A binder for this site on MazF, an mRNA interferase from Actinomycetota, had to suit two kinds of chemistry at once. Leucine, valine, isoleucine and phenylalanine side chains offered greasy surface to cover, but among them lay serines, threonines, arginines and backbone groups, which are costly to bury without a polar partner.

The target sequence was: MTIVRPWQVWWADLDPTEGREQAGRRPVLVVSSAFHLRLTGEALVSVLPVTTRERPGWLHRIPVQPANRPTGFVITEQVRTIARSRLQGQRPAWVLADDEVSAVRTVLRQMIDV

The starting design, a helical minibinder of 77 residues, was: SEDEERRFRFMKRALKSIARRVRRAARRGEDEDKALRAALREVLKAAKREGIIPADSSSSPDEVVGLLFLLFELSRQ

The predicted pose of the binder on its target:
Amino acid sequence: MTIVRPWQVWWADLDPTEGREQAGRRPVLVVSSAFHLRLTGEALVSVLPVTTRERPGWLHRIPVQPANRPTGFVITEQVRTIARSRLQGQRPAWVLADDEVSAVRTVLRQMIDV
Amino acid sequence: SEDEERRFRFMKRALKSIARRVRRAARRGEDEDKALRAALREVLKAAKREGIIPADSSSSPDEVVGLLFLLFELSRQ
């Protein structure tokens, strides 16, 4: 099963620049809507990176807590559009809980209004 | 509104065009990231020309298209 859906976290290669940055596997949160995923046949996805680096006082960095893993923080200001082939594995690593989804949506709406 | 419909139609055309280019690169064994980045640059230019975003925007192609995508999806809710 390889269907990508909103609010899934996948491991992905985010290598935004050639030759200067470390290649790295990191978690990313899918924020593409079901409509856009269907429209594009999942050829591309819009994602937000997830980091374990805490930044106290950065209220737009939303904590997410998968079972049996350290807390991650969604970097809501760093949207990226990547090819589906950058998502690794056959399944998402986890899916955000409803309250985590609500928190991310709230911050994203605020950033759009600015 | 008429502006919202225009932005929505633009977004649909853009997403389909990007997807076509990325899938073509995949079928040919070509660099999908290169194809995606090129398609995003083209969409950014068209978005500025058609007034979807400000002509003087300094955002990068992958940031701007992602934000436009989120803007239309979140604003419809």

Binding was never measured, and all structures and outcomes here were computed. In the starting model, binder helix 1 lay against target F35, H36, L39 and T40, helix 2 met target T81 to A83, S85 and R86, and helix 3 reached target residues including S33, V79 and L108. A script chose each swap and applied it to the best design so far.

The predicted affinity conferred by L15→V trailed that of the starting design by a wide margin. Binder L15, in helix 1, had rested against target H36, L39 and T40, and with valine no reliable complex emerged. The shorter, β-branched side chain probably reached this patch poorly, and it also suits a helix less well.

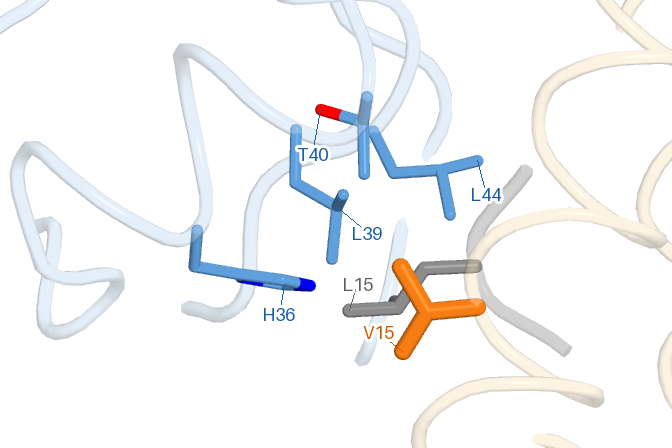
L15→V beside target H36, L39, T40 and L44, with the old side chain gray, the new one orange and target residues blue. Throughout, dashed lines are the polar contacts of just the one model drawn; the text counts only contacts that most of the models share.

For modelled binding, D62→R in helix 3 was harmful. The aspartate had only grazed target V79, R80 and T81, and the arginine design could not be placed with confidence. A long, positive side chain near target R80 may have been repelled or crowded.

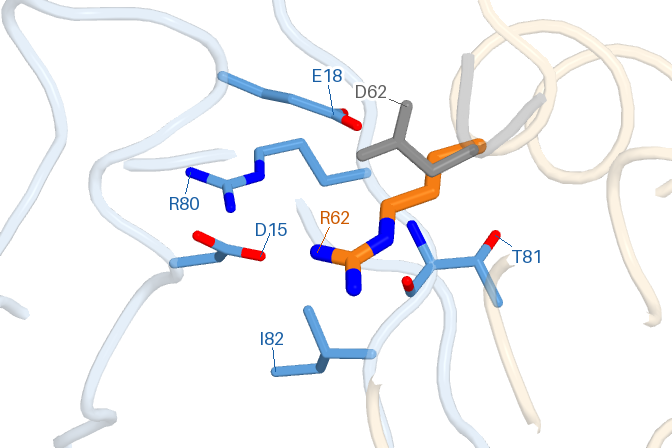
D62→R with target D15, E18, R80, T81 and I82.

Given L36→H, the design was expected to fall far short of the starting one. From helix 2, the leucine had covered target L44, T81, I82 and A83, whereas histidine left the binding mode uncertain. A polar ring was presumably a poor match for this largely nonpolar surface.

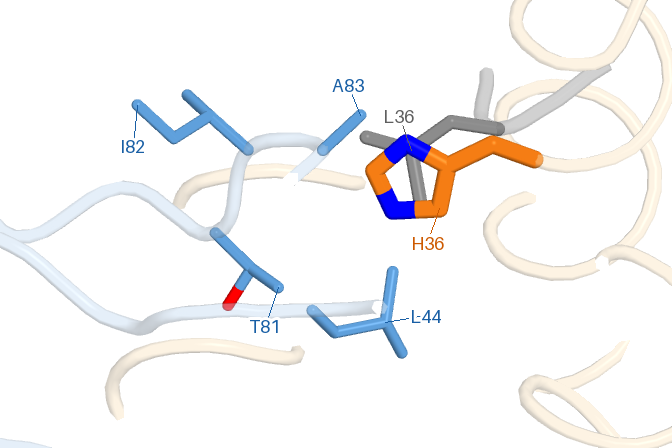
L36→H with target L44, T81, I82 and A83.

The computed affinity with G66→S exceeded that of the starting design. Glycine in helix 3 had scarcely reached target S46, V79 and T81, but serine sat against V79 and hydrogen-bonded to T81. Its small hydroxyl group seemed to fill a gap while supplying a polar partner. The swap was carried forward.

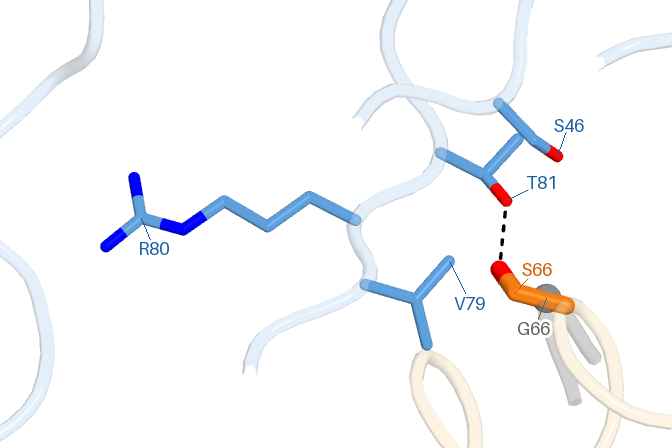
G66→S with target S46, V79, R80 and T81.

On this background, D62→Q was inconsequential for predicted binding and was not kept. Binder D62 now already touched target R80 and hydrogen-bonded to the backbone of target T81. Glutamine did both and added packing against T81. That gain may have been offset, as binder L36, L67 and L70 lost contact with target L44, V79 and V31, respectively.

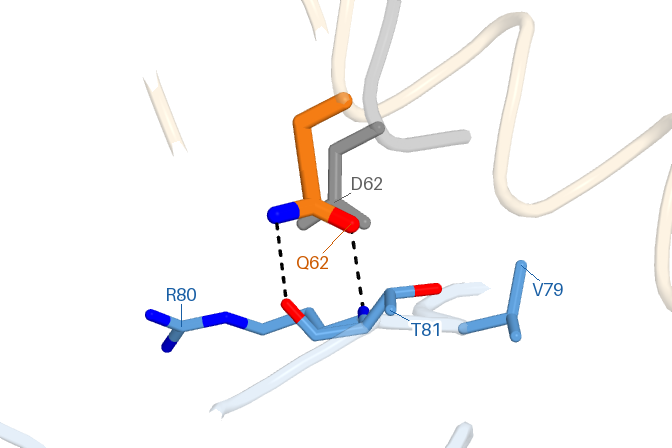
D62→Q with target V79, R80 and T81.

With E73→D, the design was expected to surpass the best design so far. The glutamate in helix 3 had touched and hydrogen-bonded to target S33 alone. Aspartate preserved this, settled against target S32 and H36, and added hydrogen bonds to H36 and the S33 backbone. The shorter side chain apparently placed the same charge better, and the swap was retained.

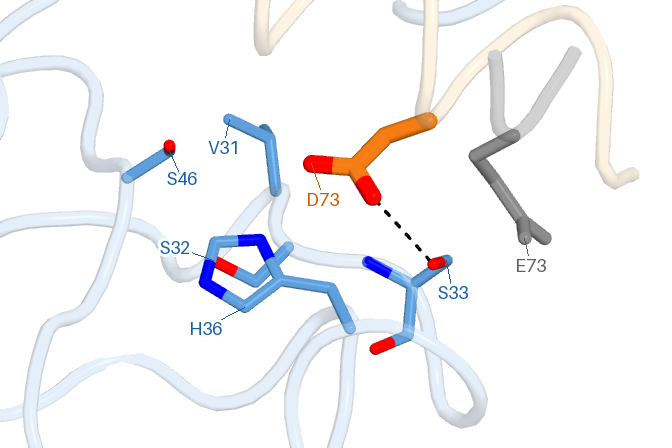
E73→D with target V31, S32, S33, H36 and S46.

Predicted affinity with A19→L lagged far behind that of the best design so far. The alanine in helix 1 had sat against target T40, and leucine yielded no dependable arrangement of the two proteins. There was probably little room for more than a methyl group.

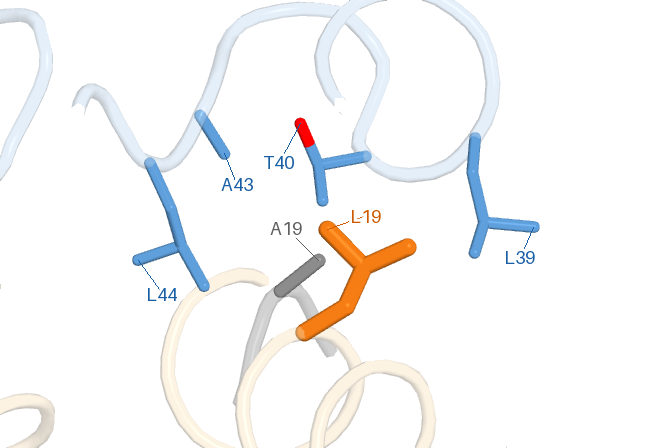
A19→L with target L39, T40, A43 and L44.

For modelled binding, K12→A made little difference. The lysine in helix 1 had leaned on target L39, which alanine only brushed, so that contact seemed to contribute little. Lysine stayed.

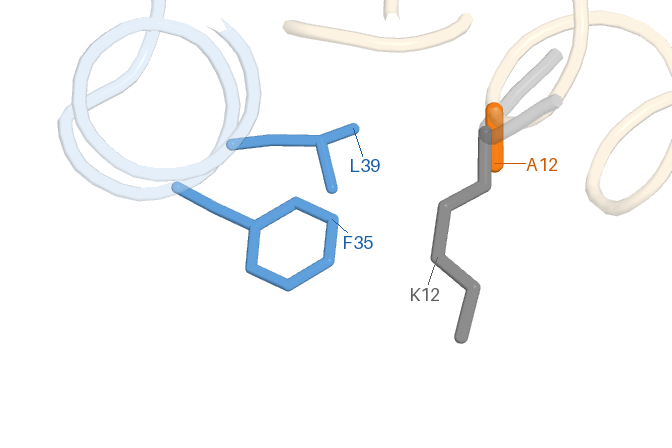
K12→A with target F35 and L39.

Given E32→V, the design was expected to roughly equal the best design so far. Valine in helix 2 gave up the glutamate's hydrogen bond to target S85 and only skimmed target A83 and S85, while binder D33 stopped packing against target R86. These contacts appeared dispensable, but the swap was not adopted.

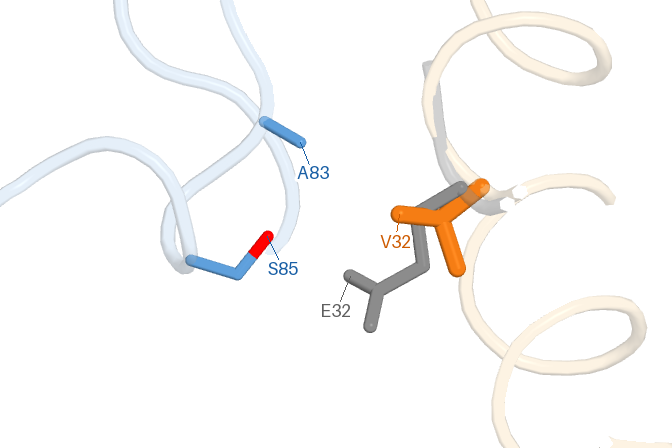
E32→V with target A83 and S85.

The computed affinity conferred by L36→W fell far below that of the best design so far. The leucine's fit against target L44 and T81 to A83 gave way to a complex the model could not settle. Tryptophan is hydrophobic, so this result and the histidine one together suggested that size and shape mattered as well as polarity.

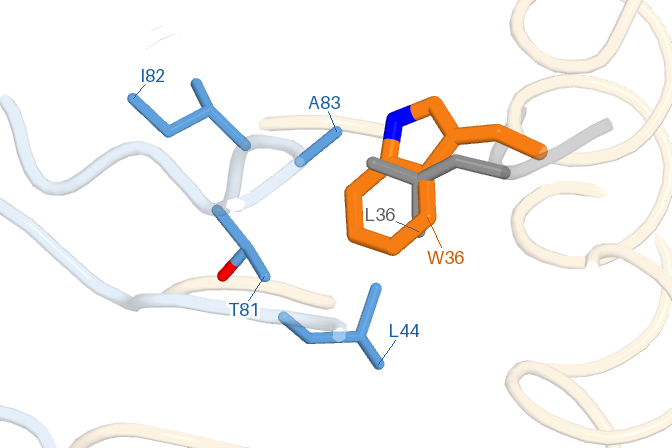
L36→W with target L44, T81, I82 and A83.

Q77→G, at the binder's C-terminus, was neutral for predicted binding and was set aside. Glutamine had lain against target R105 and hydrogen-bonded to it. Glycine bonded to R105 through its backbone instead, which may have made the side chain unnecessary. Elsewhere, binder D33 gained a hydrogen bond to the backbone of target A83.

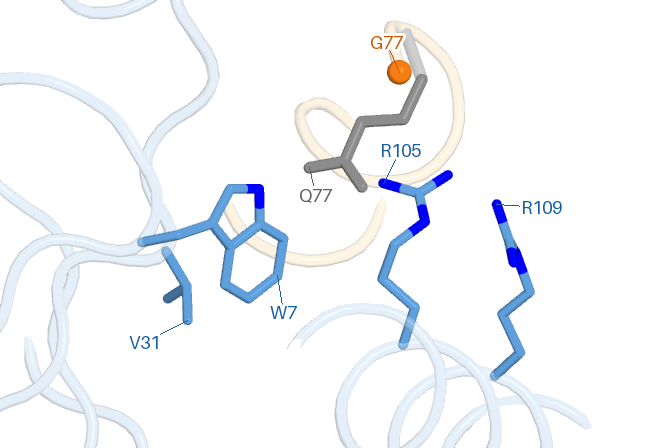
Q77→G with target W7, V31, R105 and R109.

Given D62→Q again, now alongside binder S66 and D73, the design was expected to outdo the best design so far. Here D62 had no lasting contact with the target, so glutamine's packing against target R80 and T81 and its hydrogen bond to the T81 backbone were all new, although binder L36 lost touch with target L44. Before E73→D, the aspartate had been making much the same contacts itself, which may explain why the swap was neutral then. This time it was carried forward.

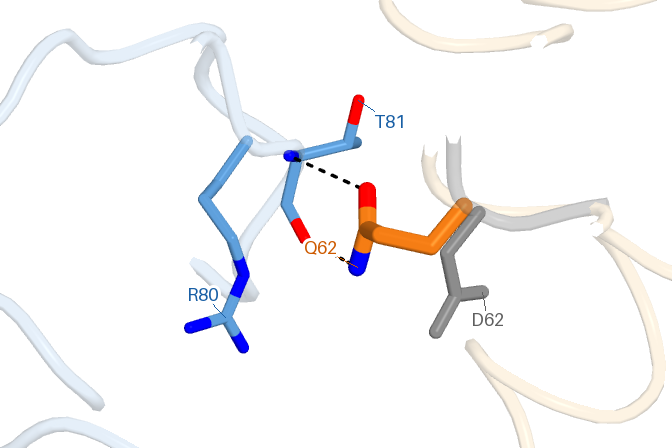
D62→Q with target R80 and T81.

The predicted affinity with S66→H trailed far behind that of the best design so far. Serine had nestled against target V79 and R80 and hydrogen-bonded to both the side chain and backbone of target T81. Histidine gave no trustworthy placement, most likely because its ring was too large for the space.

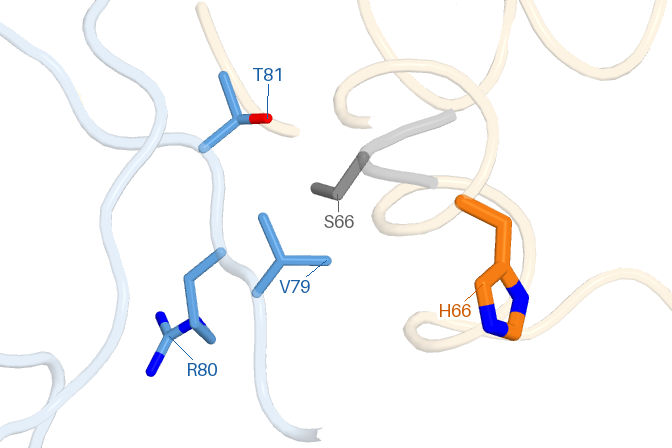
S66→H laid onto the earlier design's pose, with target V79, R80 and T81.

For computed binding, K12→E was inconsequential, and lysine again stayed. It had touched target F35 and L39 in this background, while glutamate kept only L39. As with alanine, the result suggested that a positive charge was not needed here.

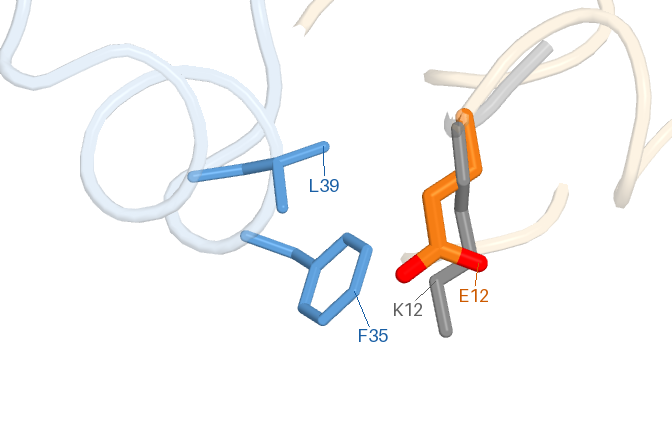
K12→E with target F35 and L39.

With L15→M, the design was expected to bind about as well as the best design so far. Methionine met target H36, L39 and T40 just as leucine had, supporting the idea that valine had lacked the reach or shape. Leucine was retained.

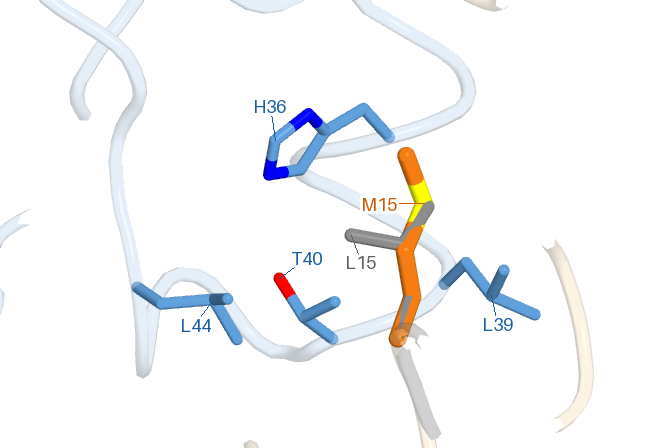
L15→M with target H36, L39, T40 and L44.

The modelled affinity conferred by R28→N roughly matched that of the best design so far. Neither residue at this helix 1 position engaged the target in any persistent way, and the swap was dropped.

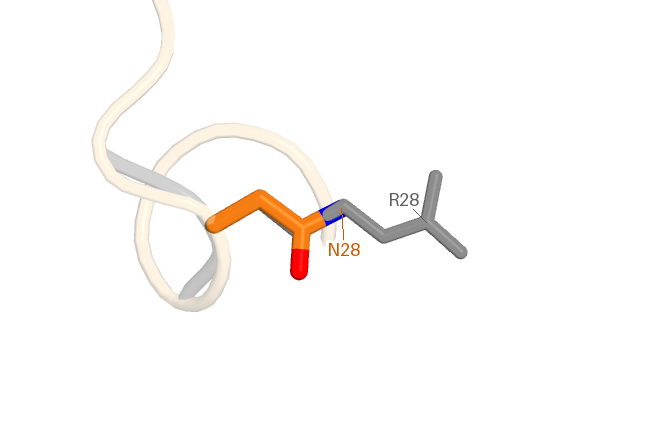
R28→N, with no target residue close enough to be drawn.

R76→M in helix 3 had little effect on predicted binding and was not kept. Both side chains lay against target F35, suggesting that the contact used the arginine's hydrocarbon stem more than its charge.

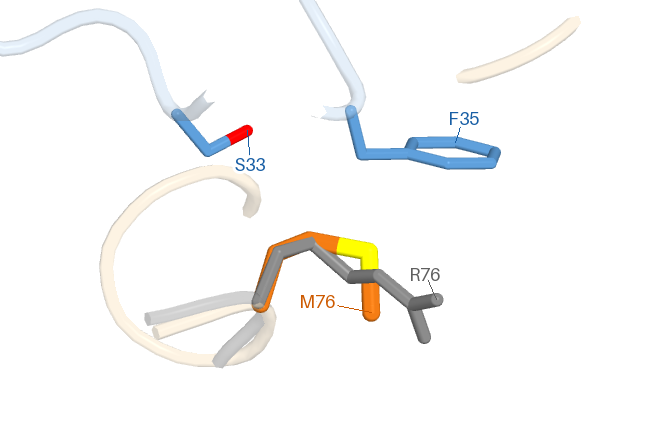
R76→M with target S33 and F35.

The best design overall combined G66→S, E73→D and D62→Q and was predicted to bind far better than the start, with a confidently modelled interface. Its sequence was: SEDEERRFRFMKRALKSIARRVRRAARRGEDEDKALRAALREVLKAAKREGIIPADSSSSPQEVVSLLFLLFDLSRQ

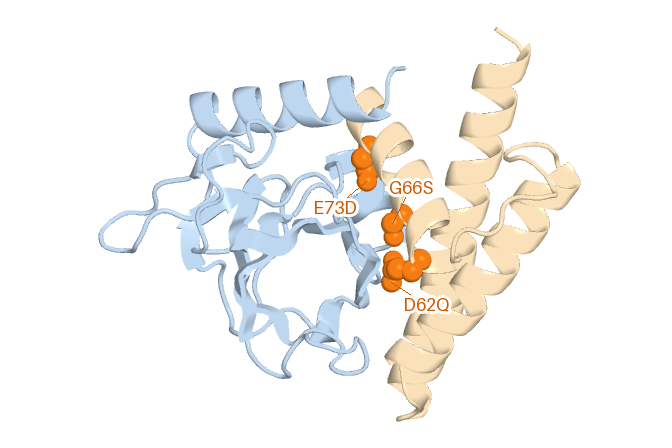
The whole final complex, with the target pale blue, the binder pale orange and the side chains that differ from the start as orange spheres.

Taken together, the predictions favored a binder with closely fitted nonpolar side chains: leucine or methionine at position 15 against target H36, L39 and T40, a small alanine at 19 against target T40, and leucine at 36 against target T81 and I82. Along helix 3 they favored polar groups of suitable length, with glutamine at 62 and serine at 66 hydrogen-bonding to target T81, and aspartate at 73 to target S33 and H36. The glutamine helped only once that aspartate was present.

Binder positions 12, 28, 32, 76 and 77 tolerated the swaps tried without improving. What the predictions argued against was a short, branched side chain at 15, added bulk at 19, aromatic rings at 36 or 66, and arginine at 62, beside the target's own R80.